The starting design was an antibody Fv set against a DinB-like domain-containing protein from Pirellulaceae.

Target: MNELLRTIEAYAKGPDRLESAVAGLAREQRHAKPGPGDWSIHEVVVHLADSDSVSIERMKRIAAMEEPKLLDYDETAFIRELKPELQTIEDALLLFRVNRRQWSRVLRTLPESIFDRVGHHSVSGPVSLRQMIPLYIEHLEGHLAFIRQKRERLMCPLETEQ

Starting design: VH: EVQLVESGGGLVQPGGSLRLSCAASGFTLEDYRIHWVRQAPGKGLEWVASIRASVDLTYYADSVKGRFTISADTSKNTAYLQMNSLRAEDTAVYYCARGRNGPDFLSFWSFEYWGQGTLVTVSS VL: DIQMTQSPSSLSASVGDRVTITCRASQSGLIALAWYQQKPGKAPKLLIYSVSKLASGVPSRFSGSRSGTDFTLTISSLQPEDFATYYCQQANLYSLTYTFGQGTKVEIK

Backbone model:
Amino acid sequence: MNELLRTIEAYAKGPDRLESAVAGLAREQRHAKPGPGDWSIHEVVVHLADSDSVSIERMKRIAAMEEPKLLDYDETAFIRELKPELQTIEDALLLFRVNRRQWSRVLRTLPESIFDRVGHHSVSGPVSLRQMIPLYIEHLEGHLAFIRQKRERLMCPLETEQ
Amino acid sequence: EVQLVESGGGLVQPGGSLRLSCAASGFTLEDYRIHWVRQAPGKGLEWVASIRASVDLTYYADSVKGRFTISADTSKNTAYLQMNSLRAEDTAVYYCARGRNGPDFLSFWSFEYWGQGTLVTVSS
Amino acid sequence: DIQMTQSPSSLSASVGDRVTITCRASQSGLIALAWYQQKPGKAPKLLIYSVSKLASGVPSRFSGSRSGTDFTLTISSLQPEDFATYYCQQANLYSLTYTFGQGTKVEIK
Repeated sequence: MNELLRTIEAYAKGPDRLESAVAGLAREQRHAKPGPGDWSIHEVVVHLADSDSVSIERMKRIAAMEEPKLLDYDETAFIRELKPELQTIEDALLLFRVNRRQWSRVLRTLPESIFDRVGHHSVSGPVSLRQMIPLYIEHLEGHLAFIRQKRERLMCPLETEQ
Repeated sequence: EVQLVESGGGLVQPGGSLRLSCAASGFTLEDYRIHWVRQAPGKGLEWVASIRASVDLTYYADSVKGRFTISADTSKNTAYLQMNSLRAEDTAVYYCARGRNGPDFLSFWSFEYWGQGTLVTVSS
Repeated sequence: DIQMTQSPSSLSASVGDRVTITCRASQSGLIALAWYQQKPGKAPKLLIYSVSKLASGVPSRFSGSRSGTDFTLTISSLQPEDFATYYCQQANLYSLTYTFGQGTKVEIK
């Protein structure tokens, strides 16, 4: 229980960490693409909101249903096909914050036995609620590191001359 | 340049303790998952433990759970492996490795950079 | 835990040969699989990540593929520097734990 609550609190702090990672960027910096096919910081934030919405729906199914089926989704297709330029960074950050805040409030109240309930992912097989929480902490942290790397490149262009 | 340098290996008696260090340079350790992987003499690779220091998440192989503790001091850019209750089967070269953070989620789970390893011998 | 059974345990080959090494996962599922090369007395080196993506600086003669629970490393034309031991490594994305195959030693015929 103590380790589980610590993990839930780390999950719940994600929105603050995301907002800090993108703080102070101009619109041009958020939309810059360092290379062909690379996501901008804007697109990474939209992806994080999408991923969190999908993962929270999956976790809700596991917690509330008996051995639910969980569908895969194509994160690259969502960014490619669903007009990320129309999805404002402000709304994406708000979606991420509200989703995590509300879901974390529920997670803190669930009996520990609920975290051992299992859902069946269409590609990866069985997964428990207990396993999904650290997975989505790691998902955010990897993208935050990627955002920080992009910020460094934008602040110190390696080959740009005047 | 990314570098990982392990230290602290040596000879120790069964039941003893040892602390390994992994000094990182060329990147901010807090931003990456750091791993310990060991290799017994003449044997294959075995993952031991991992840490994501930014959120203090730790993971352990069943063979070491309860005996080993992975930690990090982000101010020193260094990871540690505290090994207690050592057994003969813990004898190995211990490597420190750094994970990836991109470009996509499936890319996160490989060991991209490795140190040179440090030898731990558990023998009476 | 997902176990990886790697085959063969060793093989002999000549320069220029096509070499194939297989890892079989004990369970189906989403697997982030990597391949490593290790030479005696050296640390492992990442060759392939995410099943089929080449790591930086790795020659194009190396390739990775998957069919069901079988994962394959192929060296299209073996070079003198390719004589080494090769390991597959899976990540269990839900437990965030990792397992290596037993290794395949590639030797000069």

VH and VL are each numbered sequentially, and residues without a chain label belong to the target. All structures and outcomes here were computed, and none was tested experimentally.

The Fv sat mainly on the helix spanning P134 to Q149. VH R33, R52 and Y59 converged on E138, CDR-H3 aromatics covered L135, H139 and G142, and VL Y94 reached the neighbouring S124 and V127.

## Variant 1: VL L30N

VL L30, in CDR-L1, grazed V123 and S124. The predicted outcome of VL L30N was no real change in binding. The asparagine found no stable contact, suggesting that the leucine had contributed little.

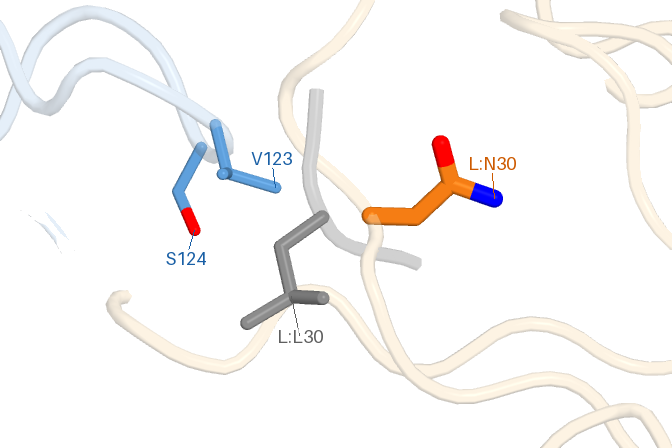
VL L30N near V123 and S124, with the old side chain gray, the new one orange and target residues blue. In every panel, a dashed line is a polar contact in that particular model; the text goes by what most predictions agree on, which may be fewer bonds.

## Variant 2: VH F105G

VH F105, in CDR-H3, rested against L135 and H139. Following VH F105G, the modelled complex was less stable. The glycine backbone hydrogen-bonded to E75 and VH P103 met W39, but these apparently could not replace the ring's nonpolar cover.

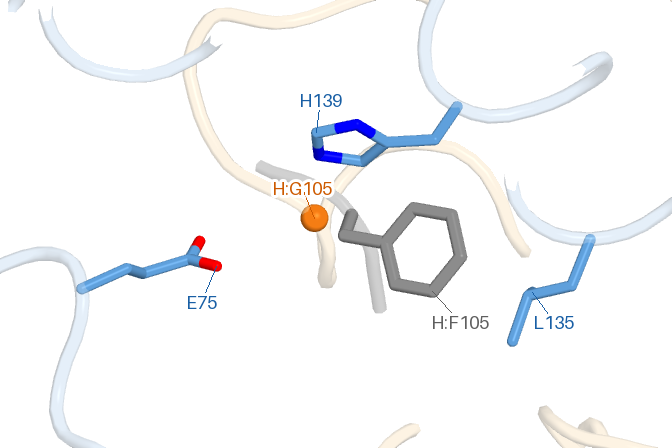
VH F105G with E75, L135 and H139.

## Variant 3: VH W109E and VL G29M

VH W109 packed against L135 and E138, while VL G29 brushed V123 and S124. Predicted affinity after VH W109E and VL G29M stood far below the incumbent's. Neither new residue held a contact, and VH N101 left A145. Trading a large ring for a carboxylate near E138 was the likelier cause, though it was not isolated.

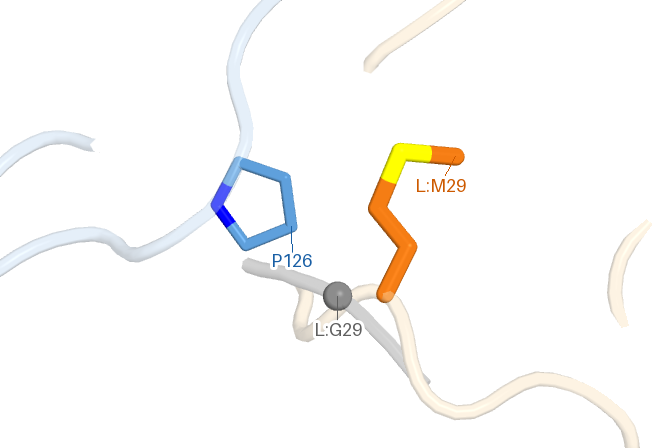
VL G29M near P126, with the old binder laid onto the new pose.

## Variant 4: VH R52L and VH L57W

In CDR-H2, VH R52 formed a salt bridge with E138 and touched E141, while VH L57 lay on P134 and I137. With VH R52L and L57W, predicted binding declined steeply. The variant could not be placed reliably, so lost charge pairing and added bulk were only possible explanations.

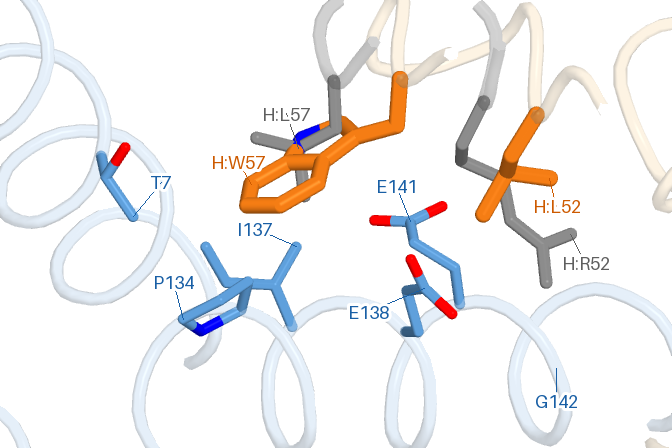
VH R52L and L57W with P134, I137, E138 and E141.

## Variant 5: VH R33K and VL Y94S

VH R33, in CDR-H1, was salt-bridged to E138. VL Y94, in CDR-L3, hydrogen-bonded to S124 and lay across V127, Q131 and L135. Together, VH R33K and VL Y94S left predicted binding essentially unchanged. Lysine kept the salt bridge, while serine touched V127 and bonded to the P126 backbone, perhaps offsetting the missing ring.

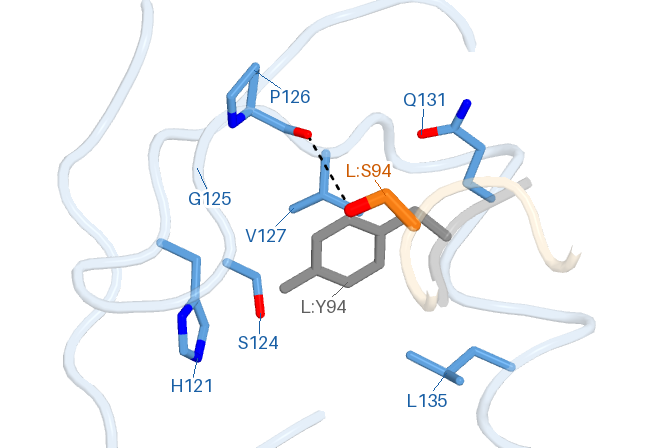
VL Y94S with S124, P126, V127, Q131 and L135.

## Variant 6: VL L96M

VL L96, in CDR-L3, contacted P134 and L135. Following VL L96M, the modelled complex was more stable, and this variant became the incumbent. Methionine packed against L135 and E138, while VH W109 lost its E138 contact. The flexible, unbranched side chain may have fitted this space better.

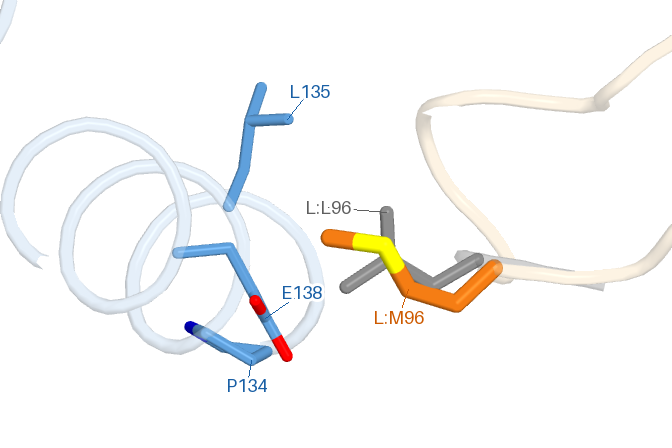
VL L96M with P134, L135 and E138.

## Variant 7: VH R33F

VH R33 still paired with E138. Predicted affinity after VH R33F stood far below the incumbent's. The ring and VH W109 both touched E138, but VH Y32 lost Q149, VH L57 lost P134, and VL Y94 lost its bond to S124. A rigid, uncharged ring probably suited this acidic spot poorly and unsettled the surrounding contacts.

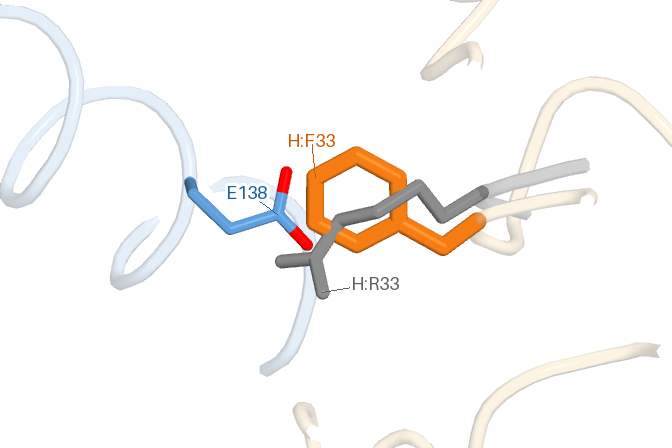
VH R33F beside E138.

## Variant 8: VH F108L and VL L30P

VH F108 covered H139, G142 and H143, while VL L30 only skimmed V123 and S124. With VH F108L and VL L30P, predicted binding fell sharply. The new leucine scarcely reached G142, proline rested on V123, and VH Y59 lost its bond to E138. Glycine leaves a flat patch on a helix that may favor a ring, although proline's backbone constraint could also have mattered.

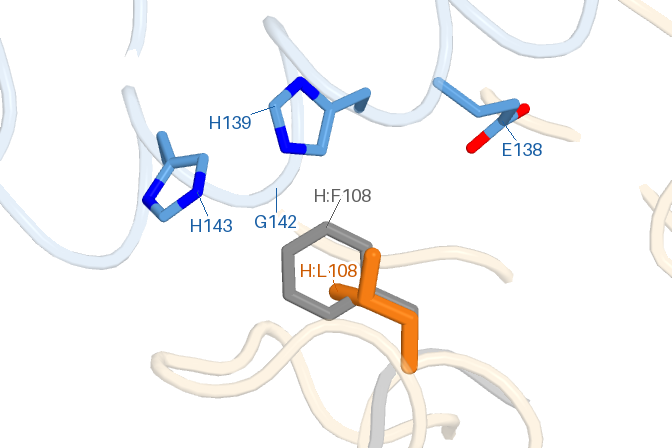
VH F108L with E138, H139, G142 and H143.

## Variant 9: VH P103E and VL L93I

VH P103 lay against F146, and VL L93 just reached L135. The predicted outcome of VH P103E and VL L93I was a gain in binding, and both were carried forward.

Glutamate packed against D38, W39 and F146 and hydrogen-bonded to the W39 backbone, despite the like charge of D38. Isoleucine settled onto L135. VH G102 gained backbone bonds to G142 and H143, while VH F108 left H143. A freer loop or closer nonpolar packing could each have helped.

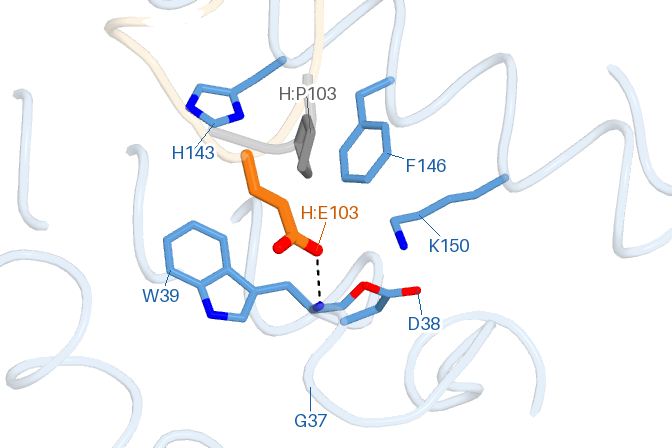
VH P103E with D38, W39, H143 and F146.

## Variant 10: VH S54F and VL Y94N

VH S54 hydrogen-bonded to E141, and VL Y94 still stretched from S124 to L135. Following VH S54F and VL Y94N, the modelled complex was much less stable. Phenylalanine met R17 instead of E141. Asparagine touched V127 and bonded to the S124 and P126 backbones, but left Q131 and L135. A salt bridge from VH D56 to R6 also disappeared, as did the bond from VH G102 to G142. Either substitution could have been responsible.

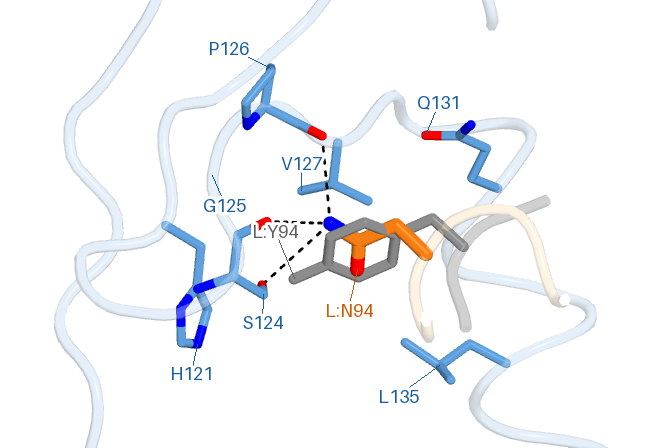
VL Y94N with S124, P126, V127, Q131 and L135.

## Variant 11: VL Y94E

The ring of VL Y94 lay partly on nonpolar V127 and L135. Predicted affinity after VL Y94E stood far below the incumbent's. No reliable pose emerged, but burying a charge against those residues would plausibly have been costly.

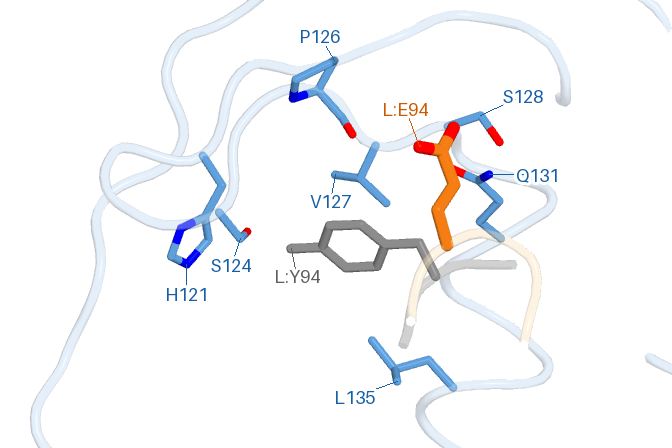
VL Y94E laid onto the incumbent's pose, with S124, V127, Q131 and L135.

## Variant 12: VL Y94Q

VL Y94 combined its packing with a hydrogen bond to S124. With VL Y94Q, predicted binding declined. Glutamine kept that bond and touched V127 but lost Q131 and L135, and VH G102 lost its bond to G142. The S124 bond alone seemed insufficient. Reduced packing was only a partial explanation, since serine had been tolerated in an earlier design alongside VH R33K.

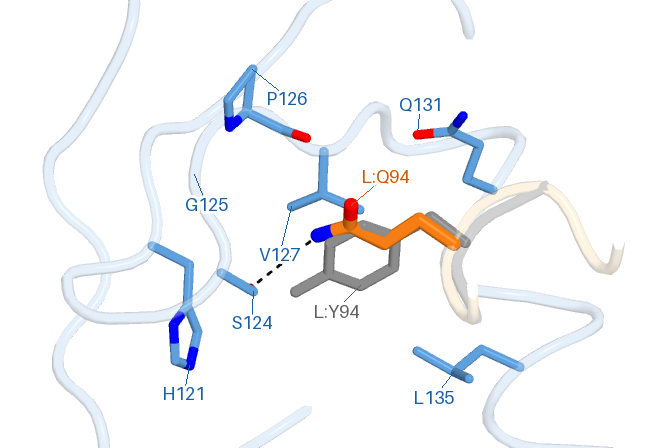
VL Y94Q with S124, V127, Q131 and L135.

## Variant 13: VH D31Y and VH N101V

VH D31 formed a salt bridge with R148, and VH N101 touched G142 and A145. The predicted outcome of VH D31Y and N101V was stronger binding, and this pair joined the incumbent.

Tyrosine packed against R148, and valine against A145, F146 and Q149. VH Y32 gained A145 and VH F108 regained H143, while VH G102 lost its backbone bonds. Broader nonpolar cover of this end of the helix probably outweighed the lost polar contacts, though neither substitution was tried alone.

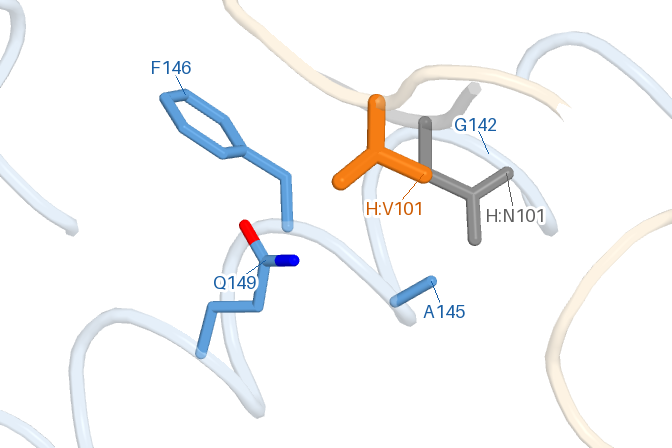
VH N101V with G142, A145, F146 and Q149.

## Variant 14: VH R33K and VL L30S

VH R33 was salt-bridged to E138, and VL L30 now lay on V123 and S124, with a backbone bond to V123. Following VH R33K and VL L30S, the modelled complex was about equally stable, so the incumbent stayed. Serine kept the leucine's contacts, and VL M96 gained P134. Lysine touched E138 without a salt bridge, so a flexible positive side chain nearby may have sufficed.

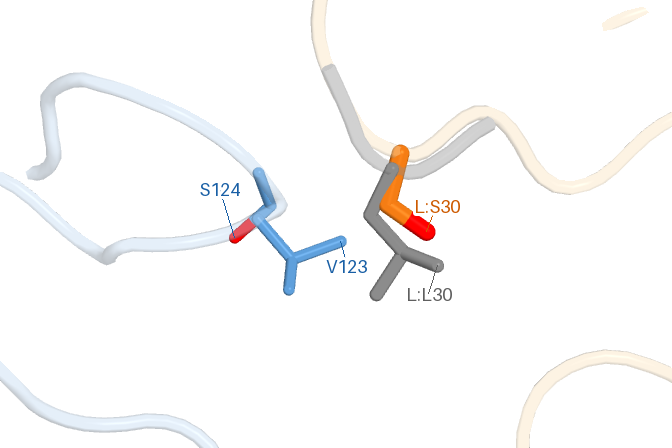
VL L30S with V123 and S124.

## Variant 15: VH G102W

VH G102, in CDR-H3, lightly touched H143 and F146. Predicted affinity after VH G102W stood below the incumbent's. Tryptophan spread over E138, H139, G142 and H143 and made backbone bonds, but VH E103 lost W39 and VH F105 lost L135. Its bulk seemingly displaced more useful contacts.

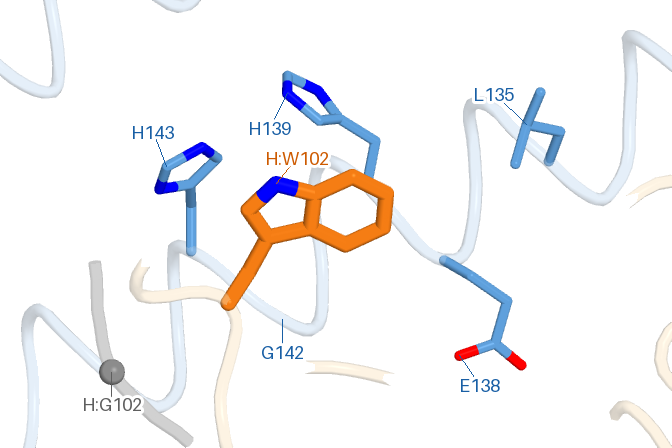
VH G102W with L135, E138, H139, G142 and H143, with the old binder laid onto the new pose.

## Variant 16: VL G29E

VL G29, in CDR-L1, made only glancing contact with V123 and S124. With VL G29E, predicted binding was much the same, and the substitution was not kept. Glutamate lay against S124 and G125, probably too peripheral a contact to matter.

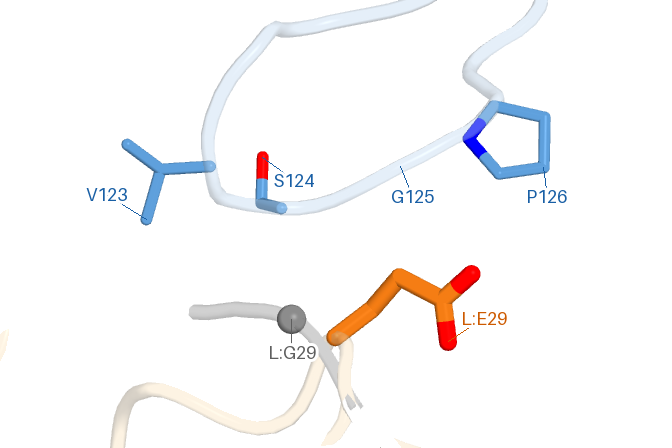
VL G29E with V123, S124, G125 and P126.

## The final design

The best design was variant 13, carrying VH D31Y, N101V and P103E with VL L93I and L96M. Its interface was confidently modelled, and its predicted binding was far better than at the start.

Final design: VH: EVQLVESGGGLVQPGGSLRLSCAASGFTLEYYRIHWVRQAPGKGLEWVASIRASVDLTYYADSVKGRFTISADTSKNTAYLQMNSLRAEDTAVYYCARGRVGEDFLSFWSFEYWGQGTLVTVSS VL: DIQMTQSPSSLSASVGDRVTITCRASQSGLIALAWYQQKPGKAPKLLIYSVSKLASGVPSRFSGSRSGTDFTLTISSLQPEDFATYYCQQANIYSMTYTFGQGTKVEIK

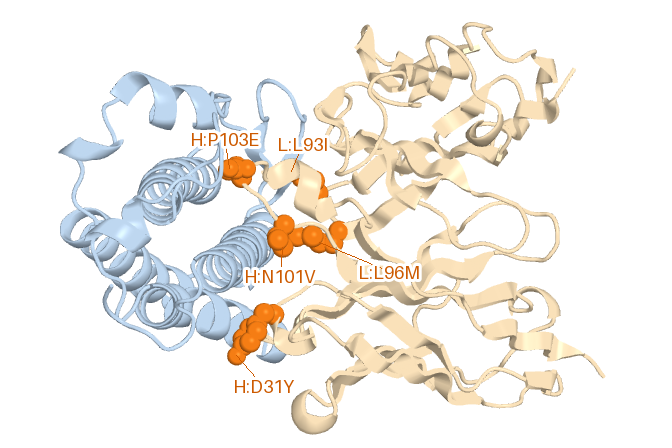
The final complex, with the target pale blue, the binder pale orange and side chains that differ from the start as orange spheres.

The predictions favored positive side chains at VH 33 and probably VH 52 facing E138, with VH Y59 and S54 supplying hydrogen bonds to E138 and E141. Over L135, H139 and G142, they favored an aromatic at VH 105 and, on evidence from paired substitutions, at VH 108 and 109. Methionine at VL 96 and tyrosine at VL 94 suited the surface around L135. VL I93 with VH E103, and VH Y31 with V101, were favored as pairs, extending the packing at L135, W39 and A145 to Q149.

They disfavored a ring at VH 33, bulk at VH 102, and glutamate or glutamine at VL 94. VL 29 and 30 offered some tolerance but no gain, and new contacts were of little use when they displaced established ones.